# Interface mutations in a minibinder against a bacterial glycosyltransferase

A loop phenylalanine marked one end of the binding site on the target, a bacterial glycosyltransferase family A protein. From there the site crossed a leucine-rich helix to a more polar rim. All structures and outcomes described here were computational predictions, and none was tested experimentally.

Target sequence: MSECKNIEILCATMHQYDFSKHDTMNIHDCDVVFANQADKFSYQEMKVGSNSVKMLTTATRGVGKNRNLALALASGEVLLFADDDLTYETDMPRMISAGFQRFPDADMIVFGTRYTKNGNVYKCRKPKAGKLPFFRALRYGTCALAVRRSSVLKHDLHFTELFGGGCRYSYGEDTDFIVQCFRRHLRIYSYSEVIAATSKDSSTCFSGYGEKFFFDKGALARHSLGLAAVPYMVHMARKDLESDLSFWKKIWLLWSGYRSFPDLISYVEWSSKHEENHHCQ

Starting binder, 93 residues: MKHIIKALISLVDLYVEFNGKDLSKEQIKEFKEIKKLLKKILDKFSKEASSDEKSMKKIDELSEAVREAIKMVANNESPEKILKLYRKIKKML

Here is the predicted structure of the unmutated complex.
């Protein structure tokens, strides 16, 4: 039973001017890379016990570029992706180590998370221990994923810089990364430990499931899903989301994004040609 | 490997953005040529679908050089040192 796995958290964050997120996220016994998008370019490092805590601040934008910079700076044995709104269980390092002991051939292990709103737990996603099938894996964001750094290097894993927050298309860097892992035949398991809590307070006001959302999902389907793109787009149009759009309008938007992606046409550019210019994204 | 190449491209952009008025025309040209080459290497990996790496030892050495590059660029080291390190990294690729 190895409790000595060197775990390095790769945390995407913005506008941080000190290391206070280390305390806020309740990080213990892990190395950390904070990939911090702000208006300057700097590198800072400190020690917490025997652990290295690094912050790379860049003027880049886009979550994929931020995670790729964190990956490039990473040196730990097991990498754990994070956003800065997570709070970890104090025992998280032991939980991750136990997962890799249970599944020693794993390239990647998906763990459980709690979801909170207004300080109250409203959902707990705790997977069963075992091999993780593709469509179940797509339910998890990057912040539930622990991956061996050797596997990232061996299989050339990376994040798309076209999809996700701050990118040309607003969603799907996590979906693209997971699809990439399955295409490269990574051995992917889940483990029945809840390692973190995340708050949904900020996501409740996320512009809704409007036209841009479906357009961008169509672009993602073209980029990432190959032959599965059509079933995916039909599923997205049928899914019970809080949206005012009709099924056929959703399909038209998805198809428009799908068709527009090869020329890298954004929703804003596309809508200018077919409707009045929109300033919002 | 792709994340390494993407990071190297981003570092070139950041360095030139922050130091561009202090760089000679020749230095700017060399950074542009290195970036162009890195983009070609990135496109090659995408088109060939081959992601298997040859030796983990070579990959570890490249990764260490890239971590050094990140620190040097973020610490605003001289353009001569940065170009020298990028030429070394280019040879490793």
């Amino acid at each position: 039973m190895s409790e000595c796995k060197n775990i390095e958290i790769l945390c995407a964050t913005m506008h941080q001017y000190d290391f206070s997120k280390h305390d806020t996220m309740n990080i213990h016994d892990c190395d950390v890379v904070f990939a911090n998008q702000a208006d300057k370019f700097s590198y800072q490092e400190m020690k917490v016990g025997s652990n290295s805590v690094k912050m790379l601040t860049t003027a880049t934008r886009g979550v994929g570029k931020n995670r790729n910079l964190a990956l490039a700076l990473a040196s730990g044995e097991v990498l754990l992706f994070a956003d800065d709104d997570l709070t970890y269980e104090t025992d998280m390092p032991r939980m991750i180590s136990a997962g890799f002991q249970r599944f020693p051939d794993a390239d990647m292990i998906v763990f459980g998370t709690r979801y909170t709103k207004n300080g109250n737990v409203y959902k707990c996603r705790k997977p069963k221990a075992g091999k993780l099938p593709f469509f179940r894996a797509l339910r998890y964001g990057t912040c539930a994923l622990a991956v061996r750094r050797s596997s990232v290097l061996k299989h050339d894993l990376h994040f798309t810089e076209l999809f996700g927050g701050g990118c040309r298309y607003s969603y799907g860097e996590d979906t693209d990364f997971i699809v990439q892992c399955f295409r490269r035949h990574l051995r992917i398991y889940s483990y029945s430990e809840v390692i973190a809590a995340t708050s949904k307070d900020s996501s409740t006001c996320f512009s809704g499931y409007g036209e841009k959302f479906f357009f961008d999902k169509g672009a993602l389907a073209r980029h990432s899903l190959g032959l599965a793109a059509v079933p995916y787009m039909v599923h997205m149009a049928r899914k019970d989301l809080e949206s005012d759009l009709s099924f056929w309008k959703k399909i038209w938007l998805l198809w428009s994004g799908y068709r527009s992606f090869p020329d890298l046409i954004s929703y804003v550019e596309w809508s200018s040609k077919h409707e009045e210019n929109h300033h919002c994204q | 490997m792709k994340h390494i190449i993407k990071a190297l491209i981003s570092l070139v952009d950041l360095y030139v953005e922050f130091n561009g008025k202090d760089l000679s025309k020749e230095q700017i040209k060399e950074f542009k040529e290195i970036k162009k080459l890195l983009k070609k290497i990135l496109d090659k990996f995408s088109k060939e679908a081959s992601s298997d790496e040859k030796s983990m030892k070579k990959i570890d050495e490249l990764s260490e050089a890239v971590r050094e590059a990140i620190k040097m660029v973020a610490n605003n080291e001289s353009p001569e040192k940065i170009l020298k390190l990028y030429r070394k990294i280019k040879k490793m690729l």

Each step mutated the parent sequence, meaning the best binder so far, and was judged against it. Target residues are labelled as such, and all others belong to the binder.

## The rim and the central helix

Step 1 introduced S51P+V73A. Loop residue S51 had grazed target K154, H155 and R184, while V73 in helix 3 had rested on target F41. The pair was predicted to help binding and was kept. The binder shifted, P51 met target K154, M1 gained a backbone hydrogen bond to target L153, and A73 made no stable contact. Proline may have stiffened the loop, but the two effects could not be separated.

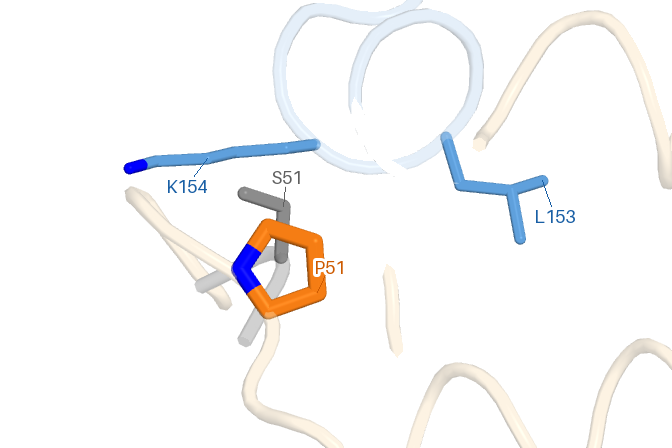
S51P near target L153 and K154, with the old binder overlaid on the new pose (old side chain gray, new orange, target residues blue). These views use one predicted model apiece and draw its polar contacts as dashes; some don't hold up in repeat predictions, and the text doesn't count them.

Step 2 tested I4W+F18Y+R67V. I4 had touched target L71 and A72; F18, target K40, F41 and A59; and R67, target Y43 and L73. The mutant was expected to hold the target more weakly and was dropped. W4 lay against target L153 instead, Y18 lost target A59, and V67 lost target Y43. Poorer packing in several places was a plausible cause.

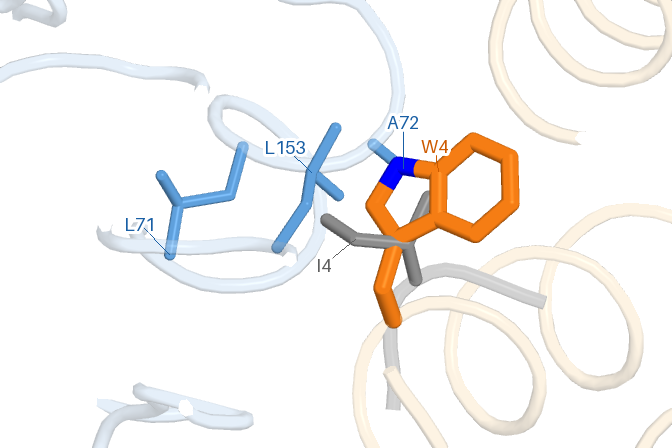
I4W with target L71, A72 and L153.

Step 3 made S10D+R67K. S10 had hydrogen-bonded to target K65, and R67 had touched target Y43 and L73 near the like-charged target K54. Modelled engagement was comparable to that of the parent sequence, which stayed. D10 formed a salt bridge with target K65, perhaps offset by repulsion from target E161. K67 bonded to the backbone of target L73 but remained near target K54.

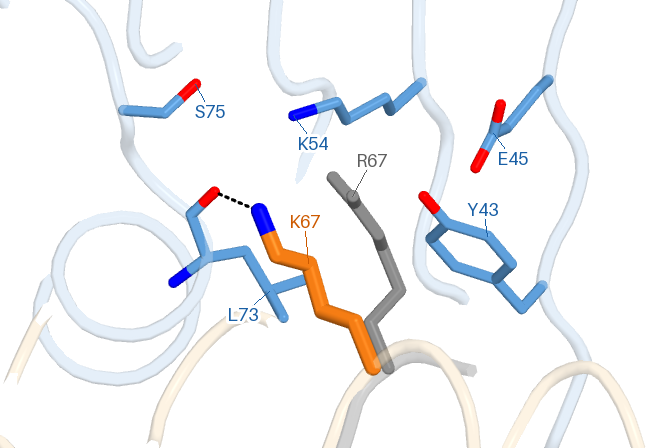
R67K with target Y43, E45, K54, L73 and S75.

Step 4 combined H3E+P51S+R67K. H3 had hydrogen-bonded to target D156 and touched target H158, P51 had met target K154, and R67 lay as before. Predicted binding deteriorated, and the set was discarded. E3 kept only target H158, S51 still met target K154, and K67 moved near target R149. Glutamate probably suited the acidic target D156 poorly, though losing proline may also have mattered.

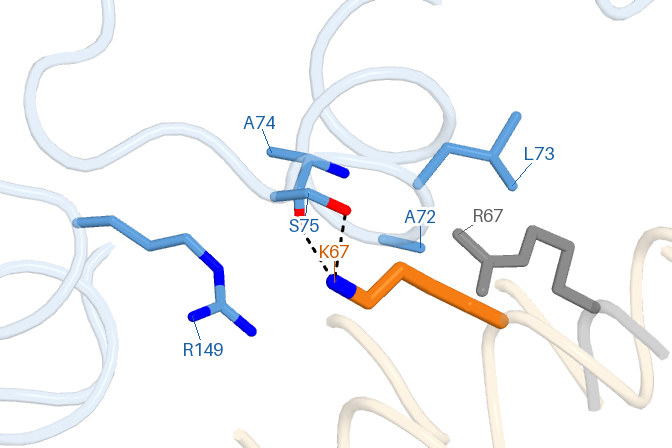
R67K with target A72, L73, A74, S75 and R149, the old binder overlaid on the new pose.

## Helix 1 and the phenylalanine patch

Step 5 introduced L14V+F18I. L14 had contacted target F41 and T60, and F18 had covered target K40, F41 and A59. The mutant was predicted to bind worse and was set aside. Both smaller, β-branched side chains reached only target F41, suggesting that they left the surrounding patch underfilled.

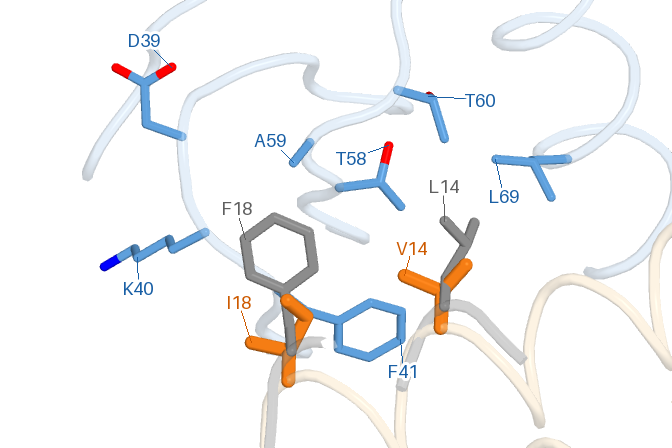
L14V+F18I with target D39, K40, F41, T58, A59, T60 and L69.

Step 6 evaluated L14F+S63L. L14 had lain on target F41 and T60, and S63 had hydrogen-bonded to the backbone of target A72. This binder was computed to bind about as strongly as the parent sequence, which was retained. F14 additionally reached target K65, whereas L63 lost the hydrogen bond and only brushed target R149 and L153. Gain and loss may have cancelled.

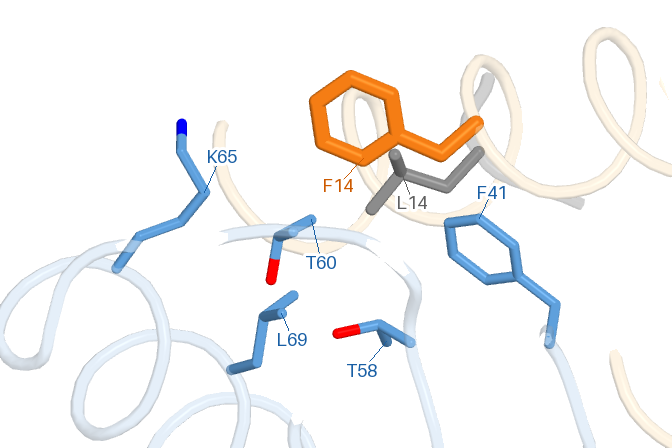
L14F with target F41, T58, T60, K65 and L69.

Step 7 tested L8Q+S10Y. L8 had touched target A72, and S10 had bonded to target K65. The pair was predicted to hinder binding and was dropped. Q8 still met target A72, while Y10 leaned on target T60 and K65 without the hydrogen bond. That loss, or a polar amide against a nonpolar surface, could have been responsible.

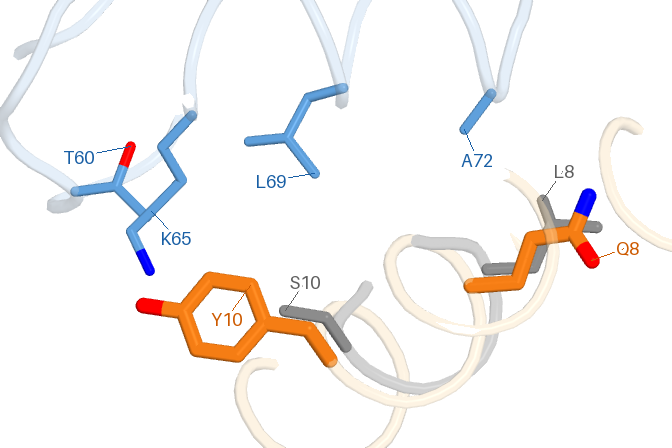
L8Q+S10Y with target T60, K65, L69 and A72.

Step 8 made L11I+S50K. L11 had contacted target F41, L56 and L69, and S50 had grazed target K154. The target was expected to be held more tightly, and both mutations were adopted. I11 kept target F41 and L69, K50 reached target H155, and S63 gained a hydrogen bond to target R149. The benefit may have come from the loop contact or from subtle repacking.

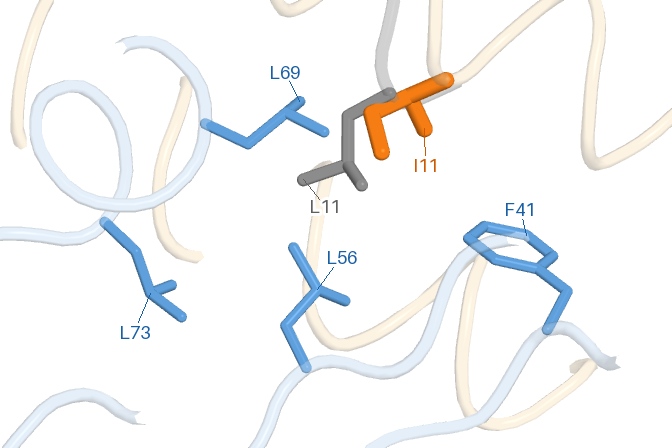
L11I with target F41, L56, L69 and L73.

## The binder's N-terminus and loop at the rim

Step 9 introduced K2H+K50D. K2 had made a backbone hydrogen bond to target D156, and K50 had touched target H155. Predicted engagement was similar, so the parent sequence stood. H2 preserved the bond, which needed no particular side chain, and D50 hydrogen-bonded to target H155. Position 50 apparently did not require a positive charge.

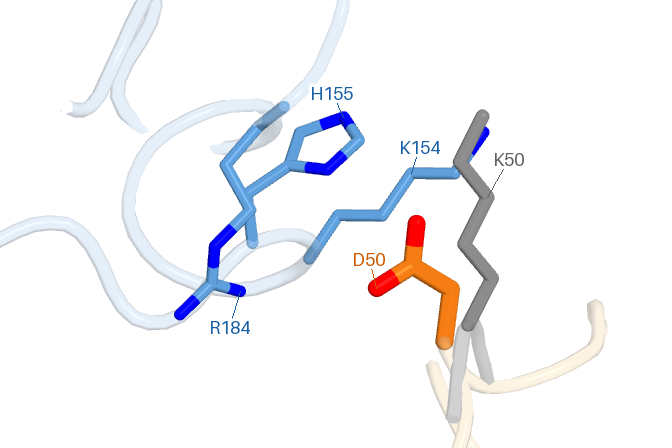
K50D with target K154, H155 and R184.

Step 10 combined I4N+K6I+I59L. I4 by then only skimmed target L153, K6 had no stable partner, and I59 rested on target L153. Predicted binding improved, and all three were carried forward. N4 remained peripheral and L59 kept its partner, but I6 settled against target N68 and H158. H3 also gained contact with target A72 and a hydrogen bond to the backbone of target L157. Better seating of helix 1 probably outweighed the hydrogen bonds lost by K2 and S10.

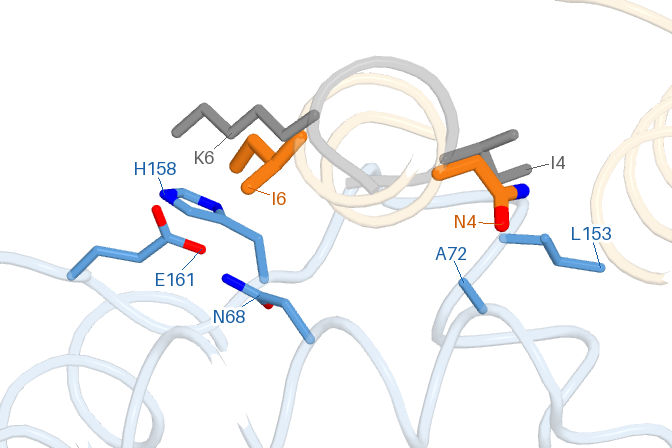
I4N+K6I with target N68, A72, L153, H158 and E161.

Step 11 tested N4M+P51D+A73I. In the new parent sequence, N4 had grazed target A72 and L153, P51 had touched target D156, and A73 had met target F41. The mutant was expected to bind worse and was rejected. M4 packed more fully, D51 formed a salt bridge with target K154, and I73 kept target F41. However, H3 lost target L71 and A72, suggesting that the added contacts came at the expense of its fit.

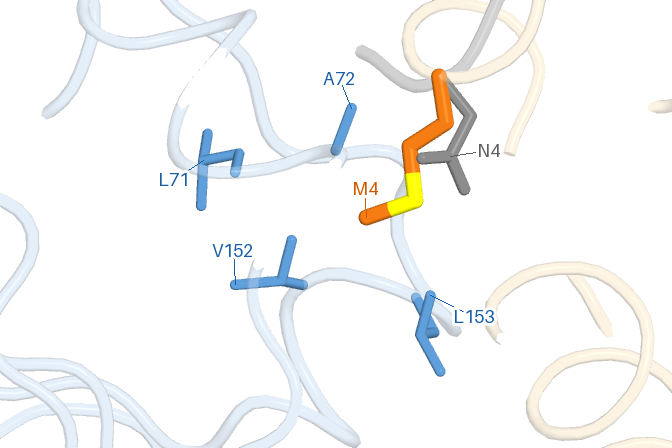
N4M with target L71, A72, V152 and L153.

Step 12 evaluated H3F+I6L. H3 had touched target L71, A72 and H158 and bonded to target L157, while I6 had met target N68 and H158. Computed binding roughly matched the parent sequence, which remained. F3 spread onto target N68, V152 and L153 but lacked the hydrogen bond, and L6 touched target E161 instead. Broader nonpolar contact may have balanced the losses.

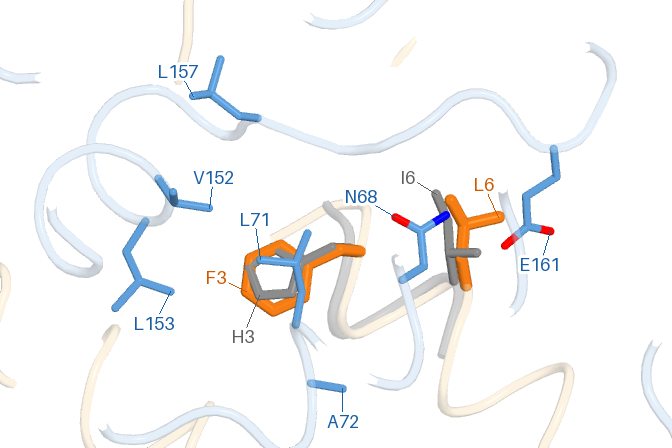
H3F+I6L with target N68, L71, A72, V152, L153, L157 and E161.

## The phenylalanine patch and adjacent strand

Step 13 made I11M+F18T+N75W. I11 had contacted target F41 and L69, F18 had covered target D39, K40, F41 and A59, and N75 had brushed target Y43. The set was predicted to hinder binding and was dropped. W75 lay against target Y43 and bonded to its backbone, but M11 lost target L69 and T18 scarcely reached target F41. Removing the ring at position 18 was a likely cost.

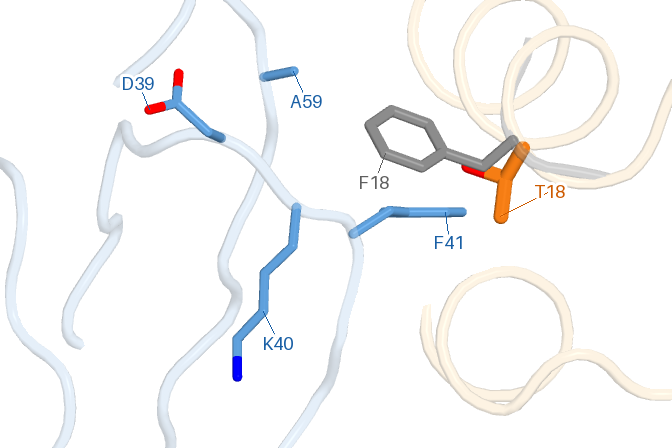
F18T with target D39, K40, F41 and A59.

Step 14 introduced L14F+K71V. L14 had touched target F41, T58, A59 and T60, and K71 had lain along target Y43 and L73, near target K54. The target was expected to be held far more weakly, and the pair was discarded. F14 lost target T58, and V71 lost target L73. Because L14F had been tolerated alongside S63L, either K71V or the changed background may have been responsible. These modest contact changes did not explain so large a decline.

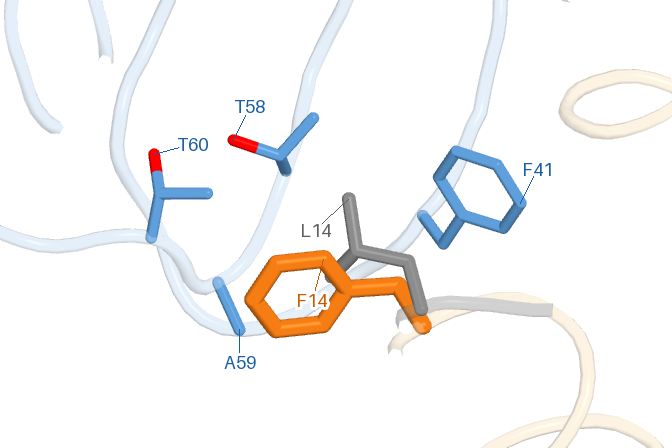
L14F with target F41, T58, A59 and T60.

## The whole interface

The best design arose at step 10 and carried I4N+K6I+L11I+S50K+S51P+I59L+V73A. It was predicted to bind far better than the starting binder, with a confidently modelled interface.

Final sequence: MKHNIIALISIVDLYVEFNGKDLSKEQIKEFKEIKKLLKKILDKFSKEAKPDEKSMKKLDELSEAVREAIKMAANNESPEKILKLYRKIKKML

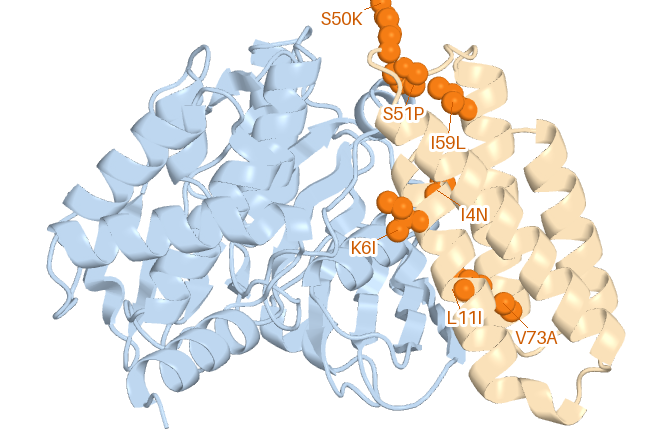
The final complex, with the target pale blue, the binder pale orange and side chains that differ from the start as orange spheres.

Mutations always came in groups, so preferences at single positions remained inferences. The predictions favored nonpolar coverage around target F41 and L69 by I11, L14 and F18, with alanines at 73 and 74 alongside. I70 and the long side chains of R67 and K71 covered target L73. At the rim, they favored H3 for combined packing and hydrogen bonding, nonpolar I6 against target H158, a small polar N4 and proline at 51. L59 met target L153, while D60 and S63 supplied polar partners for target R149.

The predictions disfavored sets that shortened residue 14 or 71, replaced F18, put a large nonpolar residue at 4, or placed glutamate at 3. Overall, they favored preserving the fit at both ends of helix 1 over adding an isolated salt bridge or aromatic contact.